A nanobody on a lipocalin-like protein: which side chains suit the target?

How does the starting design sit on its target? The target is a lipocalin-like domain-containing protein from Flavobacteriales, and the binder is a nanobody, a single antibody domain of 115 residues. Every structure here is computed, and each stated effect on binding comes from a computed interface score, not from an experiment.

Target sequence: MKYLALLSLLATFALSSCNKYSEGPNFSLLTRKARITNDRVLESYTKDGTDLYDATYEMNLSIEKDGTYSKSIITPNLGQLQSTTSHGTWEFTESQASISLLEDGMLLGESYEIIMLKNNELKLRQTDFNNSDFDWKFYSN
Starting binder sequence: EVQLVESGGGLVQAGESLRLSCAASGSTDSILSVGWYRQPPGKQREGVAAIYGDGSTEYAESVKGRFAISKANAKNTVYLQMNSLRPEDTAVYYCKVLQPLKPYWGQGTQVTVSS

A model of the two together, with the target as the first chain:
Amino acid sequence: MKYLALLSLLATFALSSCNKYSEGPNFSLLTRKARITNDRVLESYTKDGTDLYDATYEMNLSIEKDGTYSKSIITPNLGQLQSTTSHGTWEFTESQASISLLEDGMLLGESYEIIMLKNNELKLRQTDFNNSDFDWKFYSN
Amino acid sequence: EVQLVESGGGLVQAGESLRLSCAASGSTDSILSVGWYRQPPGKQREGVAAIYGDGSTEYAESVKGRFAISKANAKNTVYLQMNSLRPEDTAVYYCKVLQPLKPYWGQGTQVTVSS
């Protein structure tokens, strides 16, 4: 009886100890690498929590198990849609609190803080020089 | 749009110092990072140093301990202090400003280090 209750408590602690990211998850059966590797579409884009997302703005982010990424951004510019694509390598940094995207031909990666890494959702953050947080939230199928 | 002006390049002897400046103007209210990149003669452009909105910095291994990136808080200006210059530091140096939706690049400033 005592050992069964203690074992149940330990299992509960183990499940709750998966809380790495401030916006979740508290628990996942998938590794962080399995969760981060996916094909994603931008769901929201915020500045300090204020939604700036416009349906004419698109961002696709593909992170692969082989260590490669691709990112495409489609934005309105001067009445035209412009597409920007980057490819390169990715890695976890800061003990998996962040991800770095190193574009091919460059020596320095662009670093993003991981705010949320759920099975189908990813939120990345960068902070500007005025201490405003910019968040990109992605979803995957 | 963001307009970028690099300055401070020139011809120097090995072992000397230069300070590069990158001044940003226009729509500068959402700058996420500023980086310095260089293109040596006949080579691809490579990253040198970056400073981020949280004040953190990154450096290419080849320049650590010799170069320092800093920001002048009130002027939208980022500096690259380059000490103990070597002939292999000869390149066109470019400033890159990252905003949320796209980067902006300067036109470049030449640095030539003679032996």

Residues are numbered straight along each chain, not by an antibody scheme. The binder meets the target with all three of its variable loops (CDR1, CDR2 and CDR3) and part of its framework. In CDR1, Ile31 pairs backbone to backbone with the target's Phe129 and packs against it, Val34 also rests on Phe129, and Leu32 lies against the target's Gln126, Asp128 and Phe134. In CDR2, the Tyr52 side chain hydrogen-bonds to the backbone of the target's Gly109, and Gly53 pairs backbone to backbone with the target's Thr127. In CDR3, Lys96 forms a salt bridge with the target's Glu110, while Pro100 and Leu101 pack on the target's Tyr45. Framework residues Tyr37 and Glu46 touch the target's Met106 and Leu107.

1. How does I31L, in CDR1, rate as a modification to the binder's binding? Harmful, most likely, and by a large margin; the template stays as it is. In the template, Ile31 packs on the target's Phe129 and shares a backbone hydrogen bond with it. With leucine, the model finds no placement it can trust, so the new contacts cannot be read. Leucine is as greasy as isoleucine and the same size, so the likely issue is its different shape in a close-fitting spot.

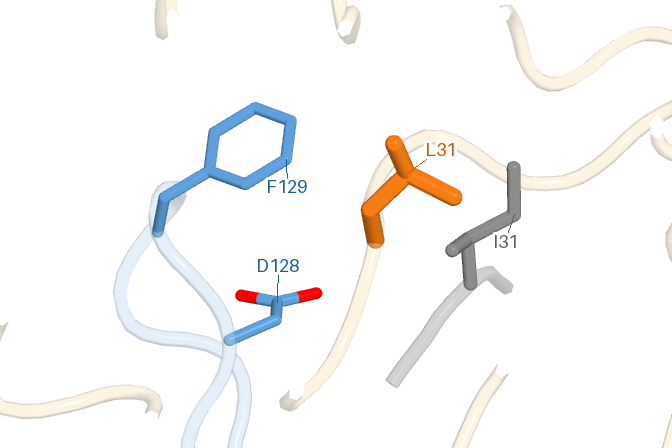
Close-up of I31L near the target's Asp128 and Phe129, with the old side chain gray, the new one orange and the target's residues blue. Here and below, any dashes link polar atoms that lie close in one sampled model; the discussion ignores those that don't recur across predictions.

2. How does G53L, in CDR2, affect the binder compared with the template? It probably underperforms it by far, and the template is kept. Gly53 has no side chain, and its backbone hydrogen-bonds to the backbone of the target's Thr127. Once leucine is there, the predicted complex loses its definition. The probable reason is bulk: a large side chain has to find room where there was none before.

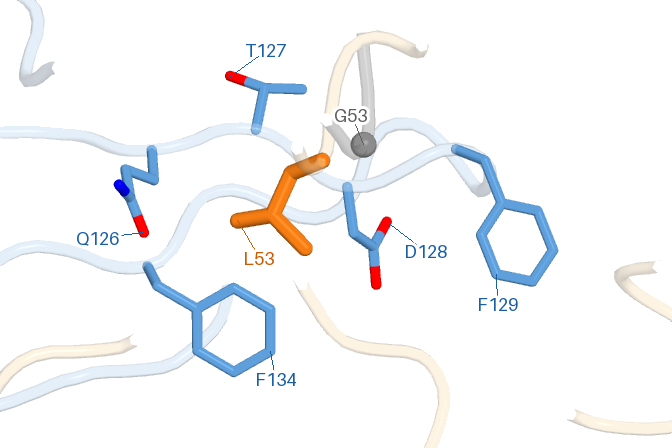
Close-up of G53L, with the target's Gln126, Thr127, Asp128, Phe129 and Phe134 drawn.

3. Is I31K+Y52W+L98G, one substitution in each variable loop, harmful or helpful to the complex with the target? Harmful, the prediction says, and strongly so; the template is unchanged. Ile31 gives up a greasy side chain for a charged one beside the target's Phe129. Tyr52 loses the hydroxyl that lets it hydrogen-bond to the backbone of Gly109. Leu98, which only grazes the target's Glu110 and Gln126, is cut back to glycine. No dependable pose emerges, and this design alone cannot say which substitution does the damage.

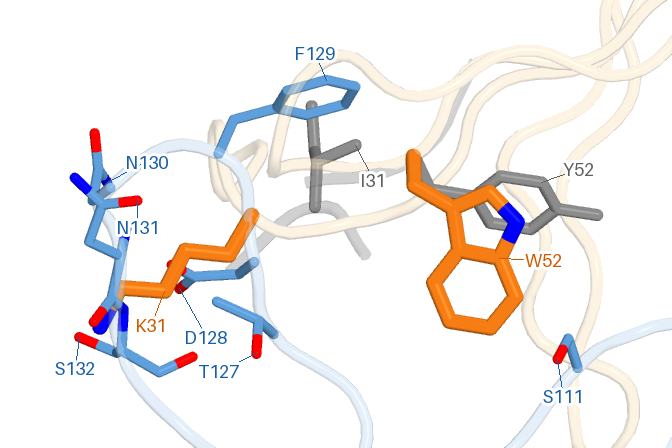
Close-up of Y52W and I31K, laid onto the earlier design's pose, with the target's Ser111, Thr127, Asp128, Phe129, Asn130, Asn131 and Ser132 drawn.

4. Is the binder with D54G, in CDR2, weaker or stronger? Neither, by prediction: it ranks about level with the template, which is retained. Asp54 only brushes the target's Thr127, and Gly54 makes an equally slight contact with Asp128. Elsewhere, the binder's Ser30 picks up a hydrogen bond to the target's Lys47. A side chain that does so little at the interface can probably be removed at little cost.

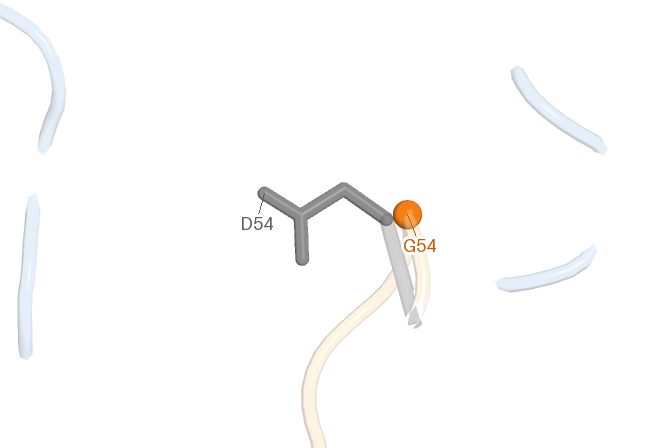
Close-up of D54G, where no target residue is close enough to be drawn.

5. How does L98R, in CDR3, rate as a modification to the binder's binding? Beneficial, most likely, and this design becomes the new template. Leu98 hardly contacts the target's Glu110 and Gln126. Arg98 packs on Glu110, forms a salt bridge with it and hydrogen-bonds to Gln126, while the binder's Leu32 now also reaches the target's Trp136. The inference is simple: a positive charge suits an acidic and a polar neighbor better than a greasy side chain does.

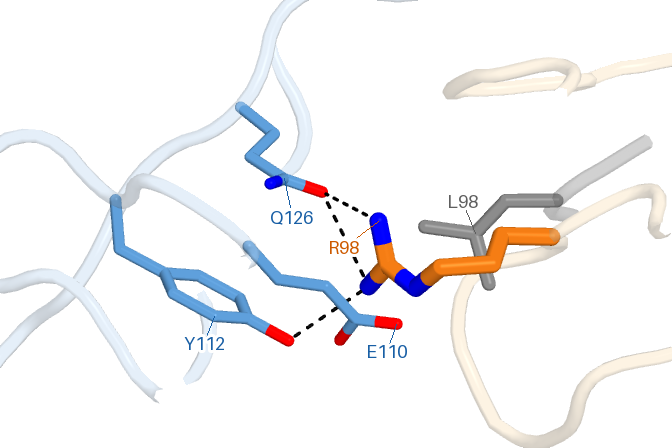
Close-up of L98R, with the target's Glu110, Tyr112 and Gln126 drawn.

6. How does A50G+R98W, pairing CDR2 with CDR3, affect the binder compared with the template? It probably underperforms it, so Arg98 and Ala50 stay. Position 50 barely meets the target's Leu108 with either residue. Trp98 packs on Leu108 but cannot replace arginine's salt bridge with Glu110 or its hydrogen bond to Gln126. The binder's Lys96 also loses its salt bridge with Glu110. Lost charge pairing probably outweighs the added greasy contact, although the two substitutions are not tested apart.

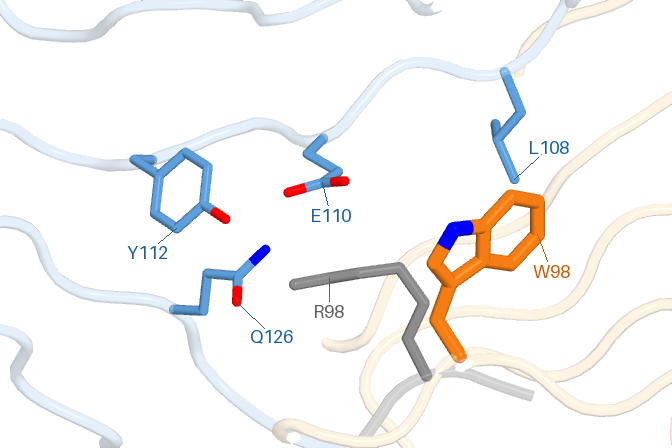
Close-up of R98W, with the target's Leu108, Glu110, Tyr112 and Gln126 drawn.

7. Is P100N+L101I+K102Y, three neighbors in CDR3, harmful or helpful to the complex with the target? Helpful, by prediction, and the trio is carried forward as the new template. Asn100 still packs on the target's Tyr45 and adds a hydrogen bond to it, but gives up Pro100's contact with Phe134. Ile101 keeps Tyr45 and Tyr57 and adds Thr75. Lys102 has no steady contact, whereas the Tyr102 side chain hydrogen-bonds to the backbone of the target's Pro76. There are costs: Lys96 loses its salt bridge with Glu110, and Arg98 no longer packs there. Gly47 gains a backbone pairing with the target's Met106, and Tyr52 shifts its hydrogen bond from the backbone of Gly109 to that of Ser111. New polar contacts probably help, but the credit belongs to the set.

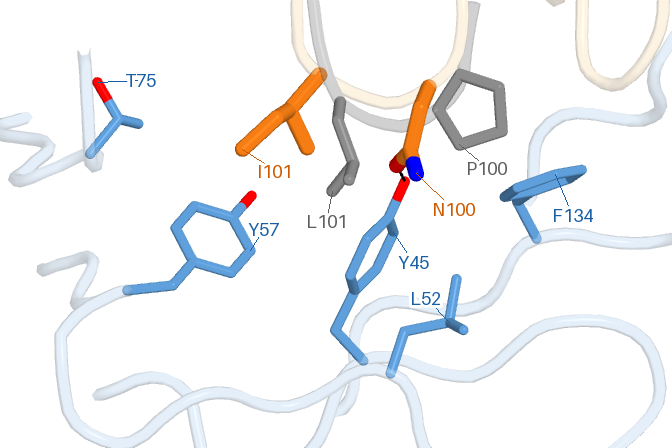
Close-up of P100N and L101I, with the old binder laid onto the new pose and the target's Tyr45, Leu52, Tyr57, Thr75 and Phe134 drawn.

8. Is the binder with S30D+I101L, joining CDR1 and CDR3, weaker or stronger? Weaker, the model expects, and the template stands. Ser30 hydrogen-bonds to the target's Lys47 and packs on Phe134. Asp30 forms a salt bridge with Lys47, but the binder's neighboring Asp29 loses its own, and Asp30 lies near the target's Asp128, a like charge. Leu101 keeps Tyr45 and Tyr57 but drops Thr75. The new salt bridge may simply replace the old one, though the pair cannot be separated here.

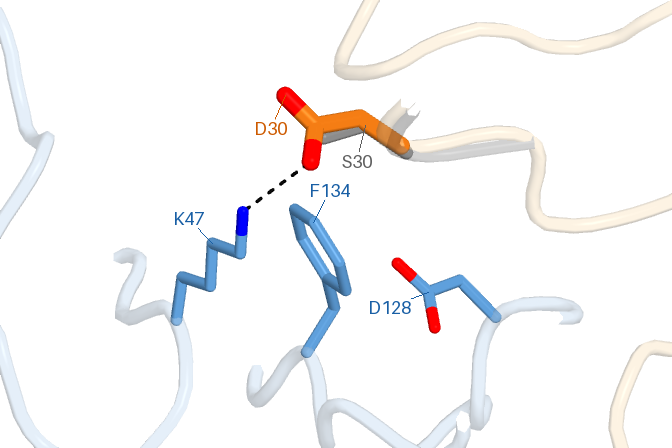
Close-up of S30D, with the target's Lys47, Asp128 and Phe134 drawn.

9. How does S30N, in CDR1, rate as a modification to the binder's binding? Neutral, most likely; the template is not replaced. Asn30 keeps both of serine's contacts, the hydrogen bond to the target's Lys47 and the packing on Phe134. Asp29 of the binder loses its salt bridge with Lys47, but also its closeness to the like-charged Asp128. One small, uncharged polar residue probably stands in for another here.

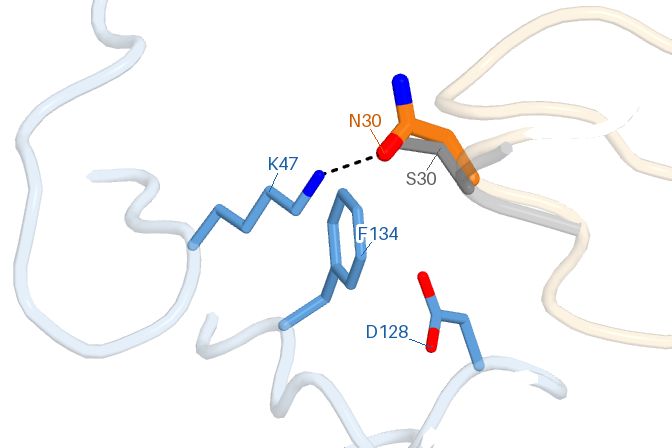
Close-up of S30N, with the target's Lys47, Asp128 and Phe134 drawn.

10. How does D54Y+Y59R, both in CDR2, affect the binder compared with the template? It probably underperforms it, and the template remains in place. Tyr54 packs on the target's Thr127, which Asp54 only brushes, so that position gains contact. Arg59, like Tyr59 before it, makes only a glancing contact with the target's Leu108. The contacts do not explain the loss; a charged side chain beside a greasy leucine is one possible cost.

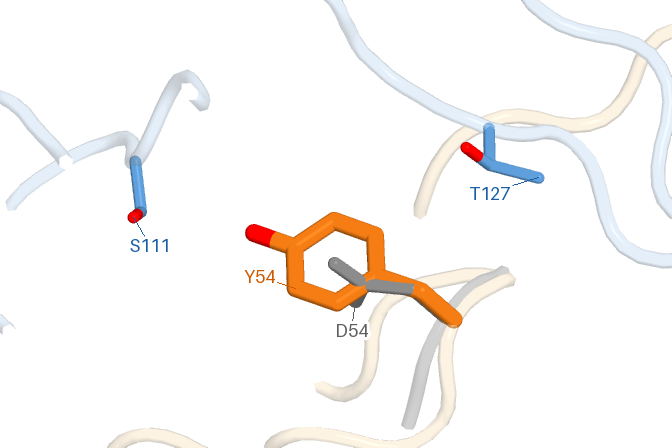
Close-up of D54Y, with the target's Ser111 and Thr127 drawn.

11. Is I31K, now on its own in CDR1, harmful or helpful to the complex with the target? Harmful, according to the prediction, and severely; the template keeps Ile31. Isoleucine packs on the target's Phe129 and pairs with its backbone, but with lysine the modelled complex cannot be placed reliably. A charged side chain is probably a poor partner for an aromatic, greasy neighbor. This substitution alone is enough for a large predicted loss, so it could account for much of the earlier failure of I31K+Y52W+L98G.

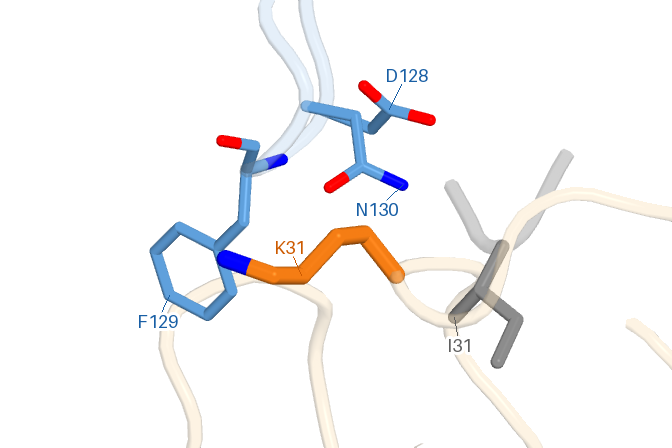
Close-up of I31K, with the target's Asp128, Phe129 and Asn130 drawn.

12. Is the binder with Y59W, in CDR2, weaker or stronger? Neither, as far as the model can tell, and the template is left alone. Tyr59 lightly touches the target's Leu108; Trp59 lightly touches Leu108 and Leu107. Nearby, the binder's Glu58 begins to pack on Leu108 while Ala60 lets go of Leu107. Swapping one large aromatic for another at the rim of the contact probably changes little.

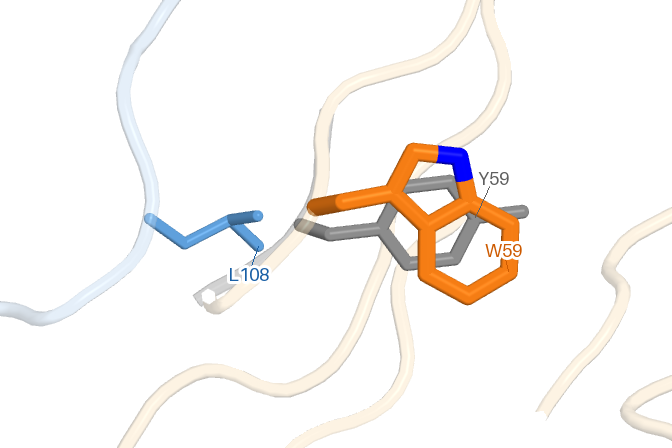
Close-up of Y59W, with the target's Leu108 drawn.

13. How does S30K, in CDR1, rate as a modification to the binder's binding? Harmful, most likely, so Ser30 stays in the template. Lys30 still packs on the target's Phe134, but the hydrogen bond to the target's Lys47 is gone, and so is the salt bridge between the binder's Asp29 and Lys47. The likely reason is charge: a second lysine is unwelcome beside Lys47.

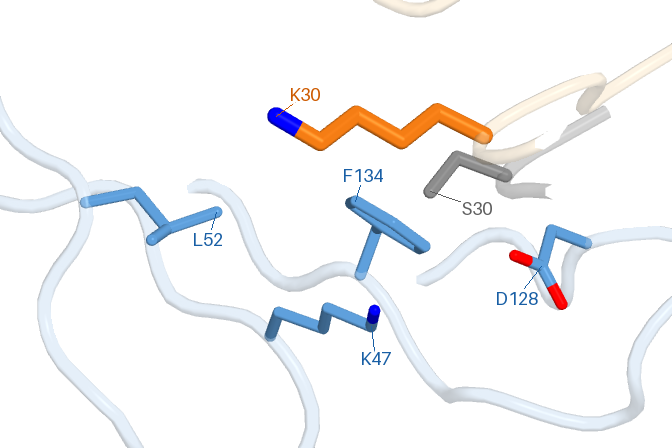
Close-up of S30K, with the target's Lys47, Leu52, Asp128 and Phe134 drawn.

14. How does D29T+N100E+Y102F, one substitution in CDR1 and two in CDR3, affect the binder compared with the template? It probably underperforms it, and none of the three is adopted. Thr29 cannot keep Asp29's salt bridge with the target's Lys47 and only grazes Asn130. Glu100 still packs on the target's Tyr45 but loses the hydrogen bond. Phe102 has no hydroxyl to bond with the backbone of Pro76, and packs on Thr75 instead. Each change gives up a polar contact, which probably adds to the loss, but their shares are unknown.

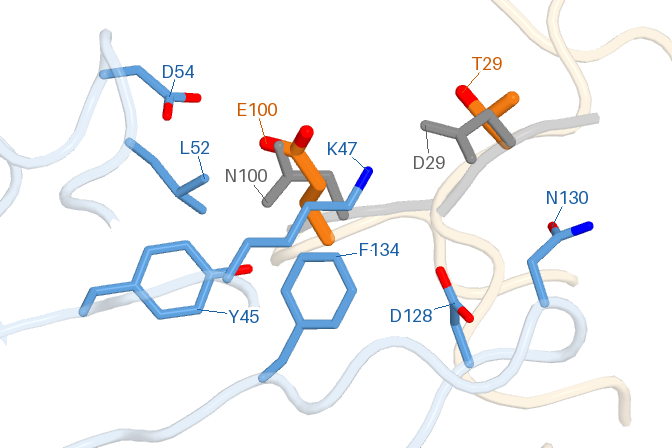
Close-up of N100E and D29T, with the target's Tyr45, Lys47, Leu52, Asp54, Asp128, Asn130 and Phe134 drawn.

15. Is R98A+N100P+I101L, all in CDR3, harmful or helpful to the complex with the target? Harmful, the prediction suggests, and the template goes on unchanged. Ala98 is too short to hold arginine's hydrogen bond to the target's Gln126. Pro100 regains packing on Phe134 and keeps Tyr45, but loses the hydrogen bond there. Leu101 holds Tyr57 but not Tyr45 or Thr75. Lys96 recovers its salt bridge with Glu110, which evidently does not make up the difference. Lost polar contacts are the likely reason, with no single substitution singled out.

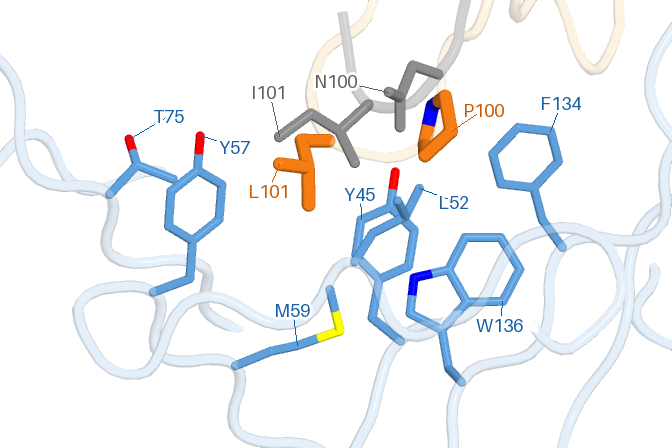
Close-up of I101L and N100P, with the target's Tyr45, Leu52, Tyr57, Met59, Thr75, Phe134 and Trp136 drawn.

16. Is the binder with Y102G, in CDR3, weaker or stronger? Weaker, and by a wide margin in the prediction; Tyr102 is retained. Its side chain hydrogen-bonds to the backbone of the target's Pro76, and glycine has no side chain to do so. Other contacts go too: the backbone pairing of Gly47 with the target's Met106 and the hydrogen bond from Asn100 to Tyr45. Removing a large aromatic probably unsettles the loop as well as costing one bond.

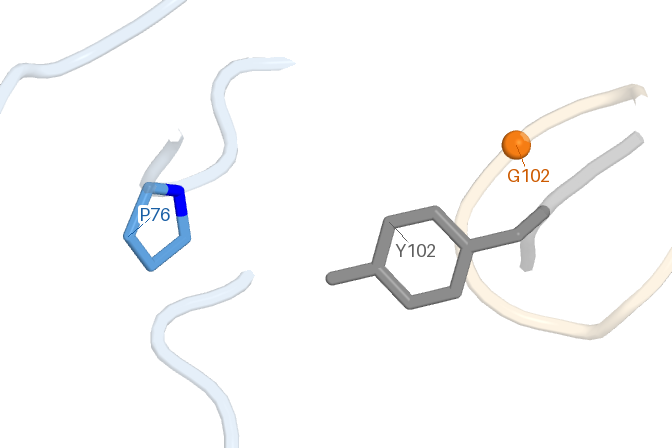
Close-up of Y102G, with the target's Pro76 drawn.

17. How does V34I+P103S, in CDR1 and CDR3, rate as a modification to the binder's binding? Beneficial, most likely, and the pair enters the new template. Ile34 packs on the target's Phe129 just as Val34 does, with a slightly larger greasy side chain. Neither Pro103 nor Ser103 has a steady contact with the target. The listed contacts do not explain the gain, and the two substitutions are never tested separately.

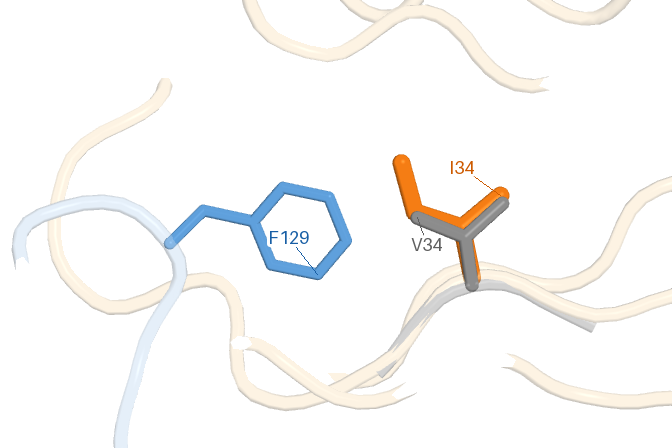
Close-up of V34I, with the target's Phe129 drawn.

18. How does I31F+L32I+Y52Q, two substitutions in CDR1 and one in CDR2, affect the binder compared with the template? It probably underperforms it by far, and the template holds. Phe31 keeps both the packing and the backbone pairing with the target's Phe129. Ile32 loses Trp136 but keeps Gln126, Asp128 and Phe134. Gln52 loses tyrosine's hydrogen bond to the backbone of Ser111 and most of its packing. Losing that aromatic side chain is a plausible cause, but the three changes come together.

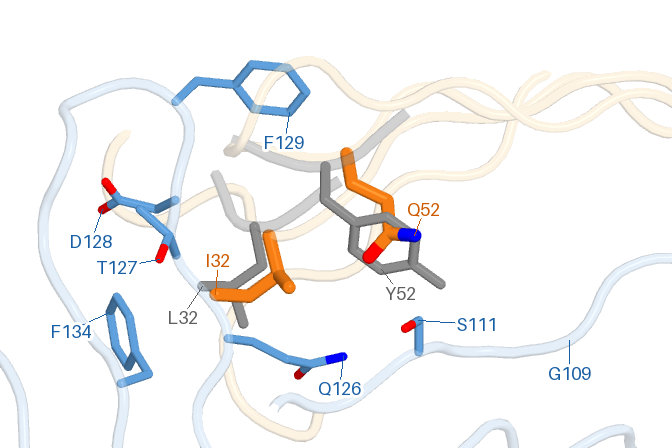
Close-up of L32I and Y52Q, with the target's Gly109, Ser111, Gln126, Thr127, Asp128, Phe129 and Phe134 drawn.

Which design ends up best? It is the one that carries L98R, P100N+L101I+K102Y and V34I+P103S together, and it is predicted to be far better than the starting design.

Best binder sequence: EVQLVESGGGLVQAGESLRLSCAASGSTDSILSIGWYRQPPGKQREGVAAIYGDGSTEYAESVKGRFAISKANAKNTVYLQMNSLRPEDTAVYYCKVRQNIYSYWGQGTQVTVSS

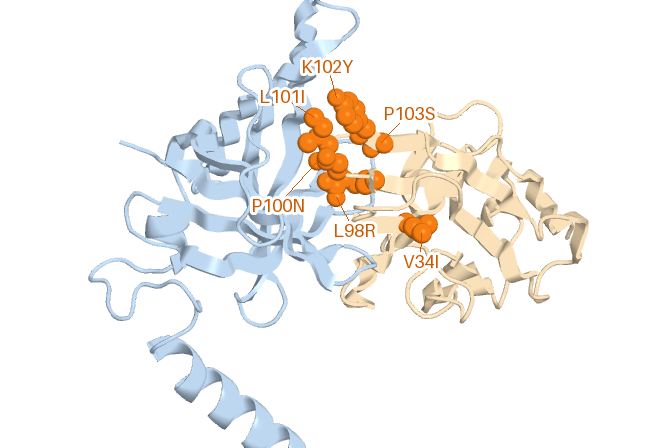
The whole final complex, with the target pale blue, the binder pale orange and the side chains that differ from the start shown as orange spheres.

What does this target want from a binder? The predictions favor a greasy CDR1 against Phe129, with isoleucine at position 31: leucine and lysine each fail badly alone, and phenylalanine appears only in a failed set. Isoleucine at 34 also looks favorable, though it arrives with P103S. At 30, a small, uncharged polar residue suits Lys47: serine and asparagine rank alike, lysine is worse, and aspartate is worse in company with I101L.

In CDR2, glycine at 53 is best left alone, since leucine there costs a great deal. Tyrosine at 52 is worth keeping, though its replacements were tried only within larger sets. Positions 54 and 59 tolerate some change, as D54G and Y59W show, but D54Y+Y59R is predicted to be worse.

In CDR3, a positive, hydrogen-bonding side chain at 98 suits Glu110 and Gln126. Arginine beats leucine there directly, while tryptophan and alanine lose ground only alongside other substitutions. Tyrosine at 102 matters, because glycine there is strongly unfavorable. Asparagine at 100 and isoleucine at 101 do well as part of a set, so their separate worth stays open. Above all, the predictions favor avoiding bulk at 53, charge at 31 and a lysine facing Lys47.